# Sequential substitutions in a two-helix minibinder against a bacteriocin ABC transporter

The target is a putative bacteriocin ABC transporter from Eubacteriales, and the sequence shown may be one domain of it.

Target sequence: MTERKKELPSISLEQFIDFVEQCQEAYRLSYSSVGDEDKSLQDYLHALEFTDNKYDMHNEALKLWQSRKARRRHKDIMLLNKEIAEYFADGAGKKFLNELRQLLGRQRKQEQYVEGQRAYHRRMPDKD

Starting binder, the first parent sequence: DDDDDFFDDDFSFEDEARSHIKQLENFQDALEDSLDWLRENGGDKESKKRIKILEKILKFVEKLIKKFEKMIQ

In silico complex, binder last:
């Protein structure tokens, strides 16, 4: 159902480019976060090993458990976005993404020209 | 928090994949509207090239939706 205004091509193109970049950023950040959790693993294991009462042991075990669940979540996000991020990172995908970025500018000019012609006879905006 | 990290205890891979699918389906609708705009407001060689580019994006989006659907079966 299209009761609202139709999307201009520049809007749709920009939204697609933004989606791809969001996937690339999500992949990059989640990849880094998995690495950070991997680096912290030994610290959590050592902290748990050196506890000497049940309260501290439960506290450290909880921290370890949370770290493992966070790593799992980051890895899932990483894998979800991997195909999109890798396709556009190099080769034909990168060239296509760059072509779309250049096209966005040209398409905006066409849209402004078309809208300018429709509005040409209405008024002279810089006078009031 | 100093990194603005978000930890969501209710994270679900299926929910995230469905969110991607929903966003991609919305892109399909927007791309169809954009194709209509180009067909109505252009008949020149450049508009025909842009139509082909948007159709390529539409096919790519369709493939992505199918892949995410397979991930959640």
């Amino acid at each position: 159902m299209t009761e609202r205004k139709k999307e201009l091509p520049s809007i749709s193109l920009e939204q697609f480019i933004d989606f791809v970049e969001q996937c690339q950023e999500a992949y990059r950040l989640s990849y880094s976060s998995v690495g950070d959790e991997d680096k912290s693993l030994q610290d959590y294991l050592h902290a748990l090993e050196f506890t000497d009462n049940k309260y501290d042991m439960h506290n450290e075990a909880l921290k370890l458990w949370q770290s493992r669940k966070a790593r799992r979540r980051h890895k899932d996000i990483m894998l979800l976005n991997k195909e999109i991020a890798e396709y556009f990172a190099d080769g034909a995908g990168k060239k296509f993404l760059n072509e779309l970025r250049q096209l966005l500018g040209r398409q905006r000019k066409q849209e402004q020209y078309v809208e300018g012609q429709r509005a040409y006879h209405r008024r002279m905006p810089d006078k009031d | 928090d100093d990194d603005d990290d978000f930890f969501d205890d209710d994270f679900s891979f299926e929910d995230e994949a469905r969110s991607h699918i929903k966003q991609l389906e919305n892109f399909q609708d927007a791309l169809e509207d954009s194709l209509d705009w180009l067909r109505e407001n252009g008949g020149d060689k450049e508009s025909k090239k842009r139509i082909k580019i948007l159709e390529k994006i539409l096919k790519f989006v369709e493939k992505l939706i199918k892949k995410f659907e397979k991930m959640i079966q």

Every structure and every effect described here is computed by a structure prediction model, and none has been confirmed by experiment.

Trial 1. The substitution L38->F, in the first helix of the binder, is predicted to be deleterious, and the parent sequence is kept. In the parent, L38 lies against P9 of the target, a small nonpolar contact. The phenylalanine loses P9 and comes only marginally near the target's Q107. Elsewhere in helix 1, F27 no longer touches Q15, and A30 loses both its contact with E7 and the hydrogen bond from its backbone to S12. One plausible reading is that the larger aromatic ring fits less well than leucine beside P9.

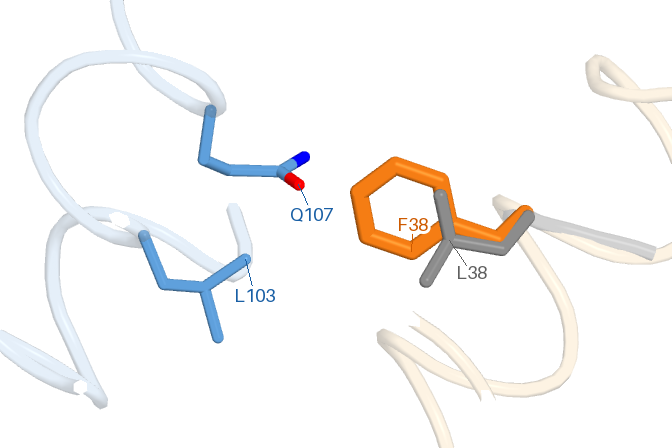
L38->F, with the parent binder laid onto the new pose: the old side chain is gray, the new one orange, and the target residues L103 and Q107 blue. Dashes in these pictures mark polar contacts in a single prediction; the text counts only contacts that most of the models share.

Trial 2. R50->Y replaces a charged residue of helix 2 with an aromatic one. By the score it is inferior to the parent sequence, which stays in place. R50 rests against L103, R106 and Q107 of the target and forms hydrogen bonds with Q107 and Q110, although its positive charge sits close to that of R106. Y50 still touches L103 and Q107, but both hydrogen bonds are gone. On helix 1, D33 loses K6, A30 loses E7, and the S34 side chain gives up its hydrogen bond to the backbone of E7. The lost hydrogen bonds probably cost more than is gained by removing the like charge beside R106.

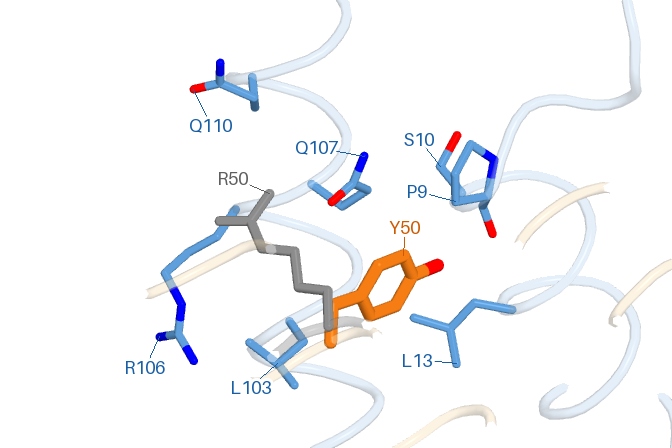
R50->Y, drawn with the target residues L103, R106, Q107 and Q110 among its neighbors.

Trial 3. Two substitutions are made together, W37->K in helix 1 and I57->D in helix 2. The pair is predicted to be strongly deleterious, and neither is carried forward. W37 covers a broad patch of the target made of L8, P9, Q110, E111 and V114, whereas K37 has no lasting contact with the target. I57 sits among F16, F96 and L100, and D57 keeps only F96. The binder also settles into a shifted pose, in which E16 reaches L80 and H20 reaches C23, while F27 loses Q15 and A30 loses its contacts with E7 and S12. Charged side chains are probably poor replacements on such nonpolar surfaces, but the trial cannot divide the loss between the two positions.

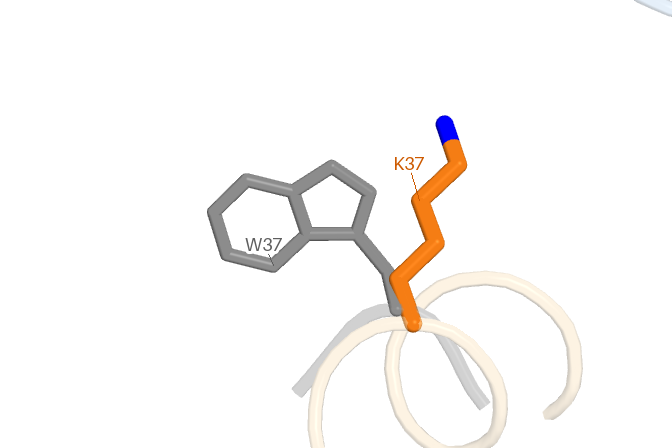
W37->K, with the parent binder laid onto the new pose; no target residue is close enough to be drawn.

Trial 4. F7->W, in the N-terminal loop, is combined with L38->T in helix 1. Together they are predicted to be deleterious relative to the parent sequence, which is retained. F7 lies against K69 of the target, and W7 loses that contact without finding a stable one. At position 38, threonine keeps only a faint touch on P9. Contacts of A30 with E7 and of D33 with K6 also disappear, as does the hydrogen bond from S34 to the backbone of E7. Threonine is smaller and more polar than leucine, which may weaken the contact with P9, but the share of each substitution is unknown.

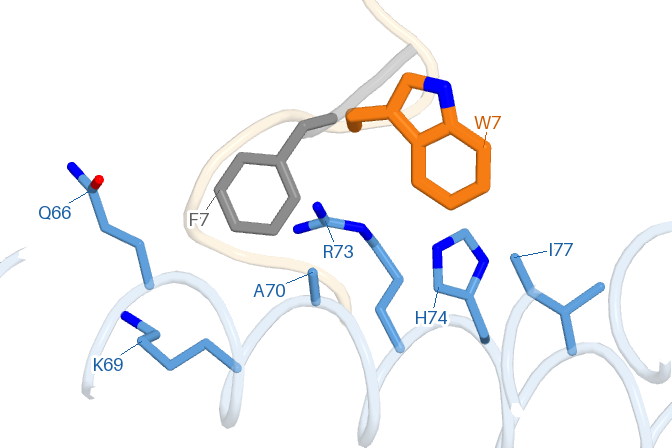
F7->W, drawn with the target residues K69, R73 and I77 among its neighbors.

Trial 5. In helix 1, D33->W is predicted to be deleterious, so D33 remains in the parent sequence. The aspartate sits beside K6 and E7 near the N-terminus of the target. The tryptophan holds no lasting contact there, and the pose shifts: E16 gains L80, while F27 loses Q15 and A30 loses E7 and its backbone hydrogen bond to S12. A likely factor is charge, since aspartate is negative and can suit a lysine neighbor, whereas tryptophan is neutral and bulky.

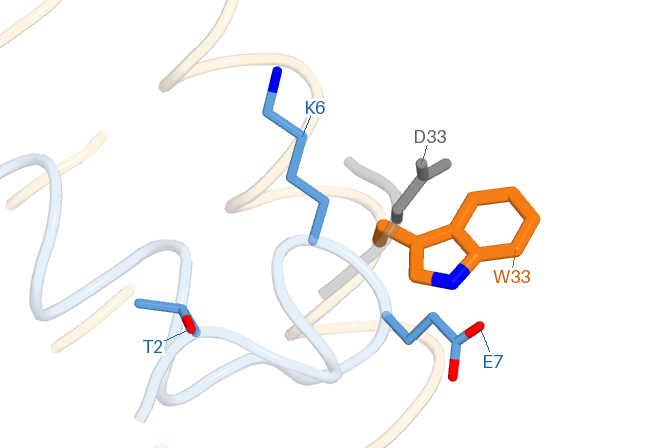
D33->W, drawn with the target residues T2, K6 and E7.

Trial 6. H20->V and L38->F, both in helix 1, are tried together. The score places the pair far below the parent sequence, and neither enters it. In the parent, H20 lies against L80 and hydrogen-bonds to N81, while L38 touches P9. The model does not settle on a reliable arrangement for the new complex, so its contacts cannot be read and the size of the loss stays unexplained at the level of single residues. Valine cannot form the side-chain hydrogen bond that histidine makes to N81, which may contribute.

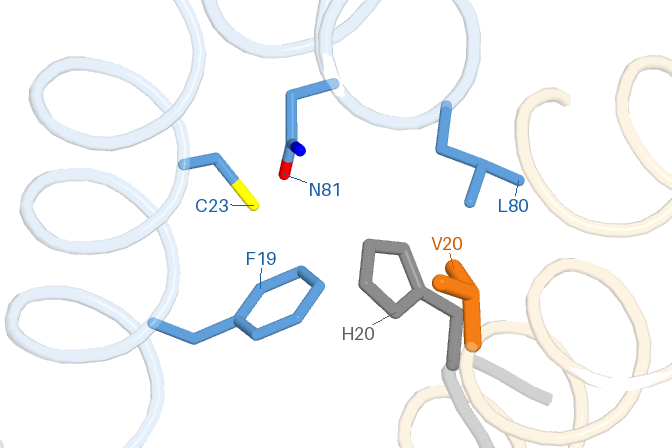
H20->V, drawn with the target residues F19, C23, L80 and N81.

Trial 7. I57->R, in helix 2, is predicted to be deleterious, and isoleucine is kept. R57 still touches F96 and gains a salt bridge with E99 of the target, but the contacts of I57 with F16 and L100 are lost. The pose shifts as well: F27 moves onto F96 and L100 and away from Q15, and A30 loses E7 and S12. It appears that a new charge pair does not make up for the lost nonpolar contact.

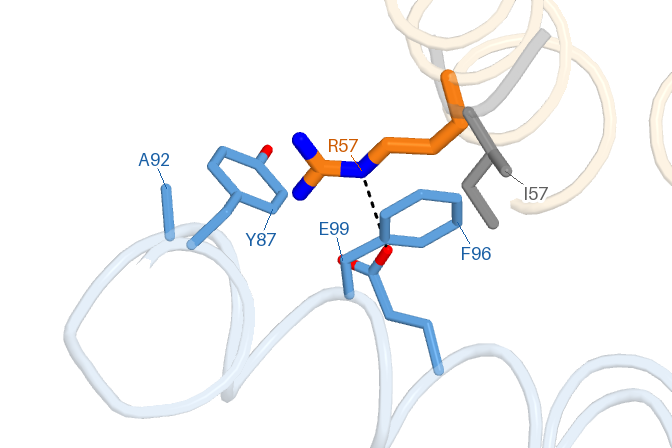
I57->R, with the parent binder laid onto the new pose and the target residues Y87, A92, F96 and E99 drawn.

Trial 8. A30->R in helix 1 is paired with F60->Y in helix 2. The combination is predicted to be neutral, and the parent sequence stays unchanged. R30 keeps the contact with E7 and the backbone hydrogen bond to S12, and adds contact and a hydrogen bond with Q15. Y60 stays against F16 and F88 but loses Y87. Elsewhere, F11 leaves I77, and the S34 side chain loses its hydrogen bonds to the backbones of E7 and L8. The gains at position 30 may be offset by these losses, though the separate effects are not known.

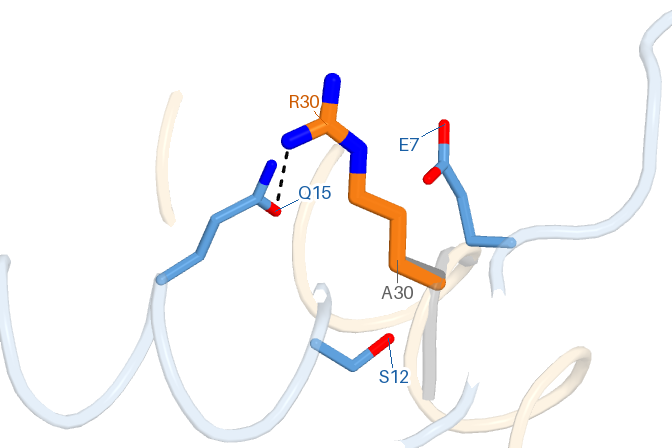
A30->R, drawn with the target residues E7, S12 and Q15.

Trial 9. L24->T, in helix 1, is inferior by the score, and leucine stays. L24 lies against F19 of the target, while the threonine makes only slight contact with it. F27 also loses Q15, A30 loses E7 and D33 loses K6. Threonine is smaller and more polar than leucine, and so probably a weaker partner for a phenylalanine.

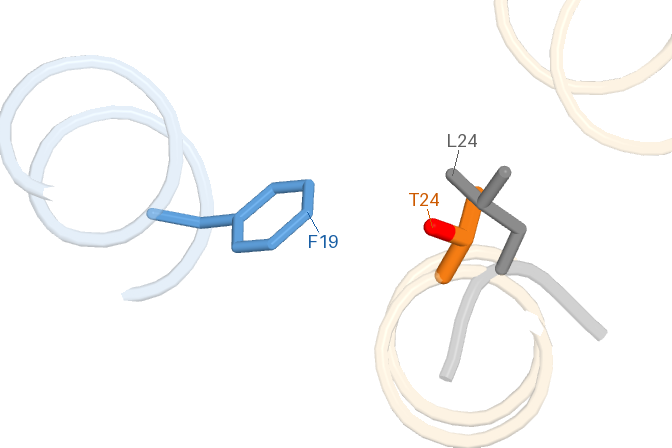
L24->T, drawn with the target residue F19.

Trial 10. F7->H in the N-terminal loop and L64->M in helix 2 are made together. The pair is predicted to be strongly beneficial, and both substitutions are carried forward in a new parent sequence. H7 gives up the contact with K69 and gains no stable one. M64 keeps I84 and also reaches E83, while F60 adds I84 and N41 adds V114. The hydrogen bonds from S34 to the backbones of E7 and L8 are lost. Methionine's long, flexible side chain may help it cover this edge of the target, but nothing here separates its effect from that of H7.

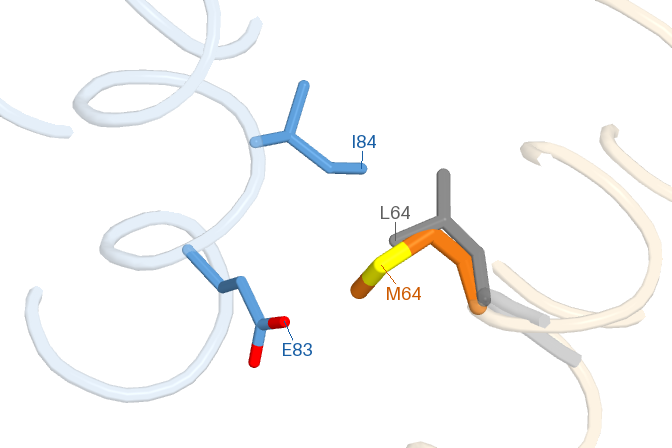
L64->M, drawn with the target residues E83 and I84.

Trial 11. With the new parent sequence as the reference, F13->L in helix 1 is predicted to be strongly deleterious and is not adopted. L13 lies against the same target residues as F13, namely D76 and L80. Farther away, N41 loses V114 and S47 loses its hydrogen bond to Q110. These contacts do not account for so large a drop. Leucine is smaller and lacks the aromatic ring, so it may fill the space beside L80 less completely.

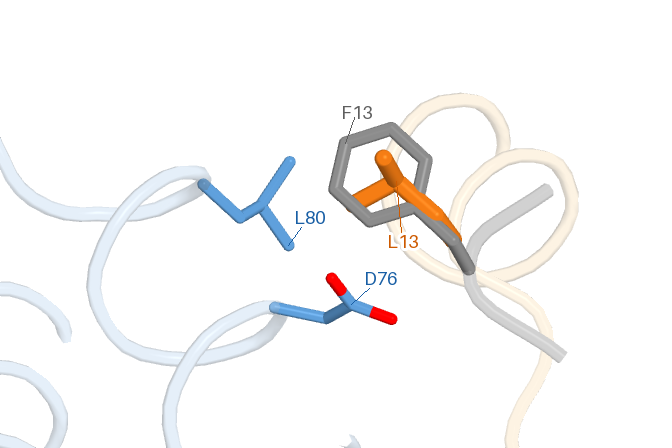
F13->L, drawn with the target residues D76 and L80.

Trial 12. R50->Y returns, now in the parent sequence carrying H7 and M64. This time it is predicted to be neutral, and R50 is kept. In a shifted pose, Y50 touches E99, Q102 and L103 and forms a hydrogen bond with Q102. S34 now hydrogen-bonds to Q107 and S47 to R106, and L38 reaches L103, while S34 leaves P9 and W37 leaves E111 and V114. The new polar contacts may compensate for those lost with the arginine, which would fit the poorer result in trial 2, where Y50 made no hydrogen bond.

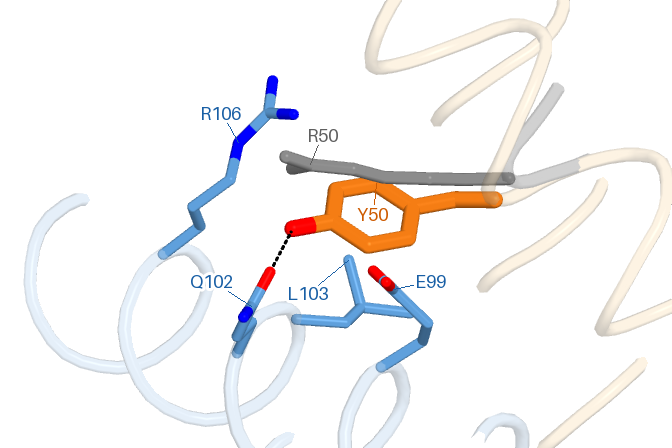
R50->Y, with the parent binder laid onto the new pose and the target residues E99, Q102, L103 and R106 drawn.

Trial 13. A30->T, in helix 1, is predicted to be beneficial and is carried forward, so the parent sequence now holds H7, T30 and M64. The backbone hydrogen bond from position 30 to S12 is unchanged, and the threonine side chain adds contact with E7. Threonine is slightly larger than alanine, which probably lets it reach E7 without disturbing the helix around it.

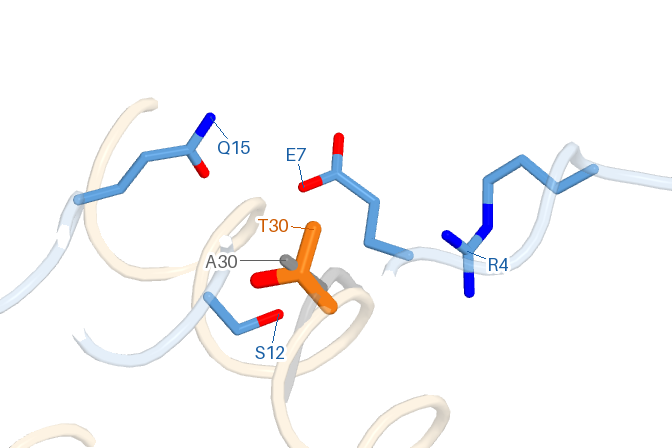
A30->T, drawn with the target residues R4, E7, S12 and Q15.

Trial 14. F27->W in helix 1 is combined with R50->A in helix 2. The pair is predicted to be strongly deleterious, and the parent sequence is unchanged. W27 touches the same residues as F27, namely Q15, F16 and F19. A50 keeps only L103, losing R106, Q107 and the hydrogen bonds to Q107 and Q110. W37 also leaves Q110, and N41 leaves V114. Alanine is too short to replace the polar reach of arginine, which may be part of the loss, but this trial alone does not show how much belongs to position 27.

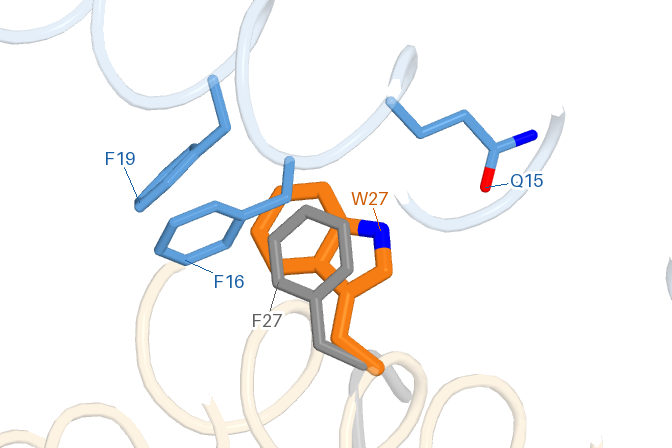
F27->W, drawn with the target residues Q15, F16 and F19.

Trial 15. D3->L, in the N-terminal loop, is made together with S34->N in helix 1. The result is predicted to be neutral, and neither is adopted. D3 has no stable contact with the target, and L3 only grazes R68. N34 stays against P9 but loses the hydrogen bond that S34 makes to S12. T30 loses its backbone hydrogen bond to S12, W37 loses L8 and P9, and K49 comes close to the like charge of R106. The contacts alone would suggest a loss, so the neutral score is not explained by them.

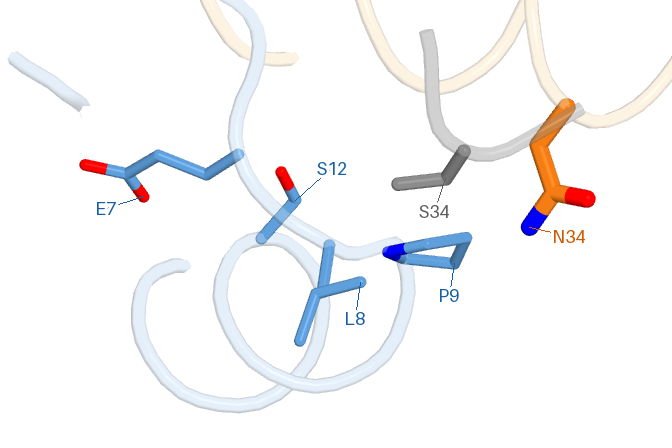
S34->N, drawn with the target residues E7, L8, P9 and S12.

Trial 16. F27->W is made alone. It is predicted to be strongly deleterious, and F27 is kept. As in trial 14, the tryptophan touches Q15, F16 and F19, just as phenylalanine does. The recorded losses are farther off, where N41 leaves V114 and S47 loses its hydrogen bond to Q110. Tryptophan is larger than phenylalanine, and the space between F16 and F19 may not accommodate it well, although the contact pattern does not show this directly.

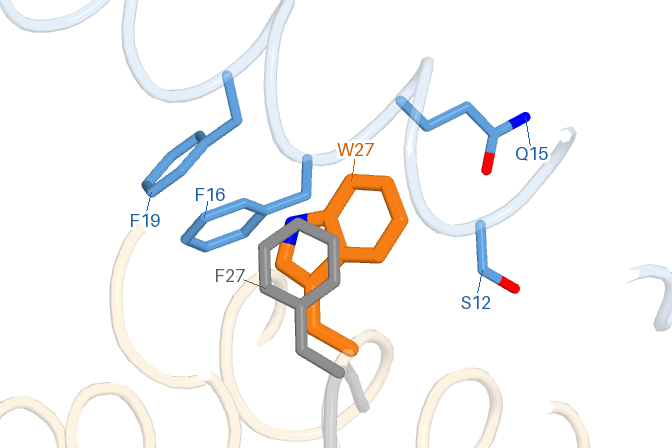
F27->W, drawn with the target residues S12, Q15, F16 and F19.

Trial 17. D3->L and F27->W are combined. The pair is predicted to be deleterious, though less severely than F27->W alone, and the parent sequence stands. L3 makes no lasting contact with the target. W27 keeps Q15 and F19 but loses F16. Nothing in these contacts explains why the penalty is smaller with L3 present.

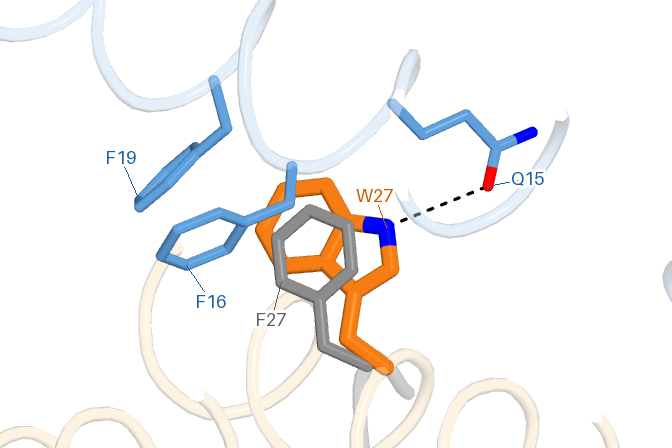
F27->W, drawn with the target residues Q15, F16 and F19.

Trial 18. S34->N, now without any other substitution, is predicted to be neutral, and serine is kept. N34 remains against P9 and loses the hydrogen bond to S12. The pose shifts: T30 loses its backbone hydrogen bond to S12 and W37 loses L8 and P9, while salt bridges form between D9 and K69 and between K63 and E83. The new charge pairs may balance the lost contacts.

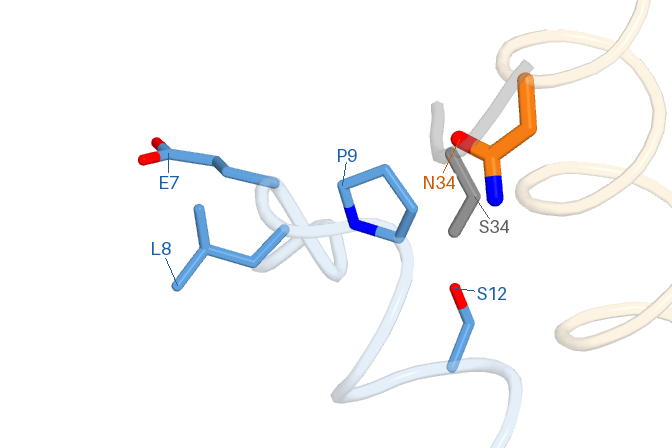
S34->N, drawn with the target residues E7, L8, P9 and S12.

The best design overall is the parent sequence reached in trial 13, which differs from the starting binder by F7->H, A30->T and L64->M. It is predicted to be far superior to the start, and the model is confident of its pose.

Final binder: DDDDDFHDDDFSFEDEARSHIKQLENFQDTLEDSLDWLRENGGDKESKKRIKILEKILKFVEKMIKKFEKMIQ

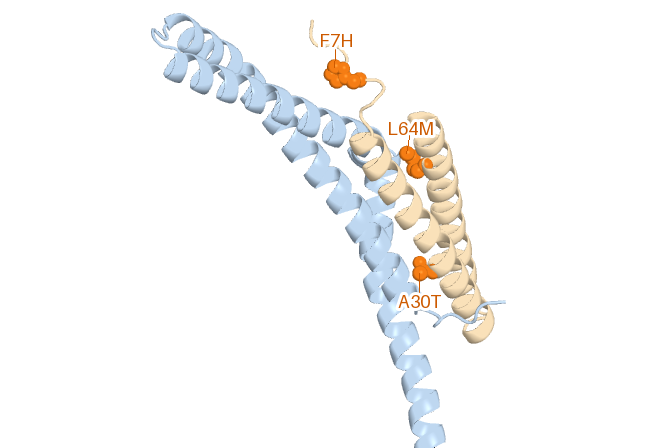
The whole final complex, with the target in pale blue, the binder in pale orange, and the side chains that differ from the start shown as orange spheres.

What this target wants from a binder, as far as these predictions go, is a nonpolar core with polar contacts around it. In helix 1, the predictions favor phenylalanine at position 13, against D76 and L80, and at position 27, against Q15, F16 and F19. Leucine at 13 and tryptophan at 27 each score far worse alone, even though they touch the same residues, so a matching contact list does not guarantee a matching score. Leucine is favored at 24, beside F19, and at 38, near P9. In helix 2, isoleucine is favored at 57, among F16, F96 and L100, where arginine is deleterious even with a salt bridge to E99. W37 covers a wide patch, but its only replacement, lysine, came together with I57->D, so its own weight is unproven.

Around this core, aspartate at 33 suits the basic residues R4 and K6, and tryptophan there is deleterious. Threonine at 30 is the one single substitution predicted to help. Arginine at 50 is a reasonable choice for its hydrogen bonds to Q107 and Q110, but tyrosine is neutral in the later parent sequence, so the preference depends on context. Position 34 tolerates asparagine. Histidine at 20 hydrogen-bonds to N81, yet its replacement was tested only alongside L38->F. Histidine at 7 and methionine at 64 are favored as a pair, with the credit undivided.

The predictions advise against placing charge among F16, F96 and L100, trimming or enlarging the aromatic side chains at 13 and 27, and exchanging the leucines at 24 and 38 for the alternatives tried.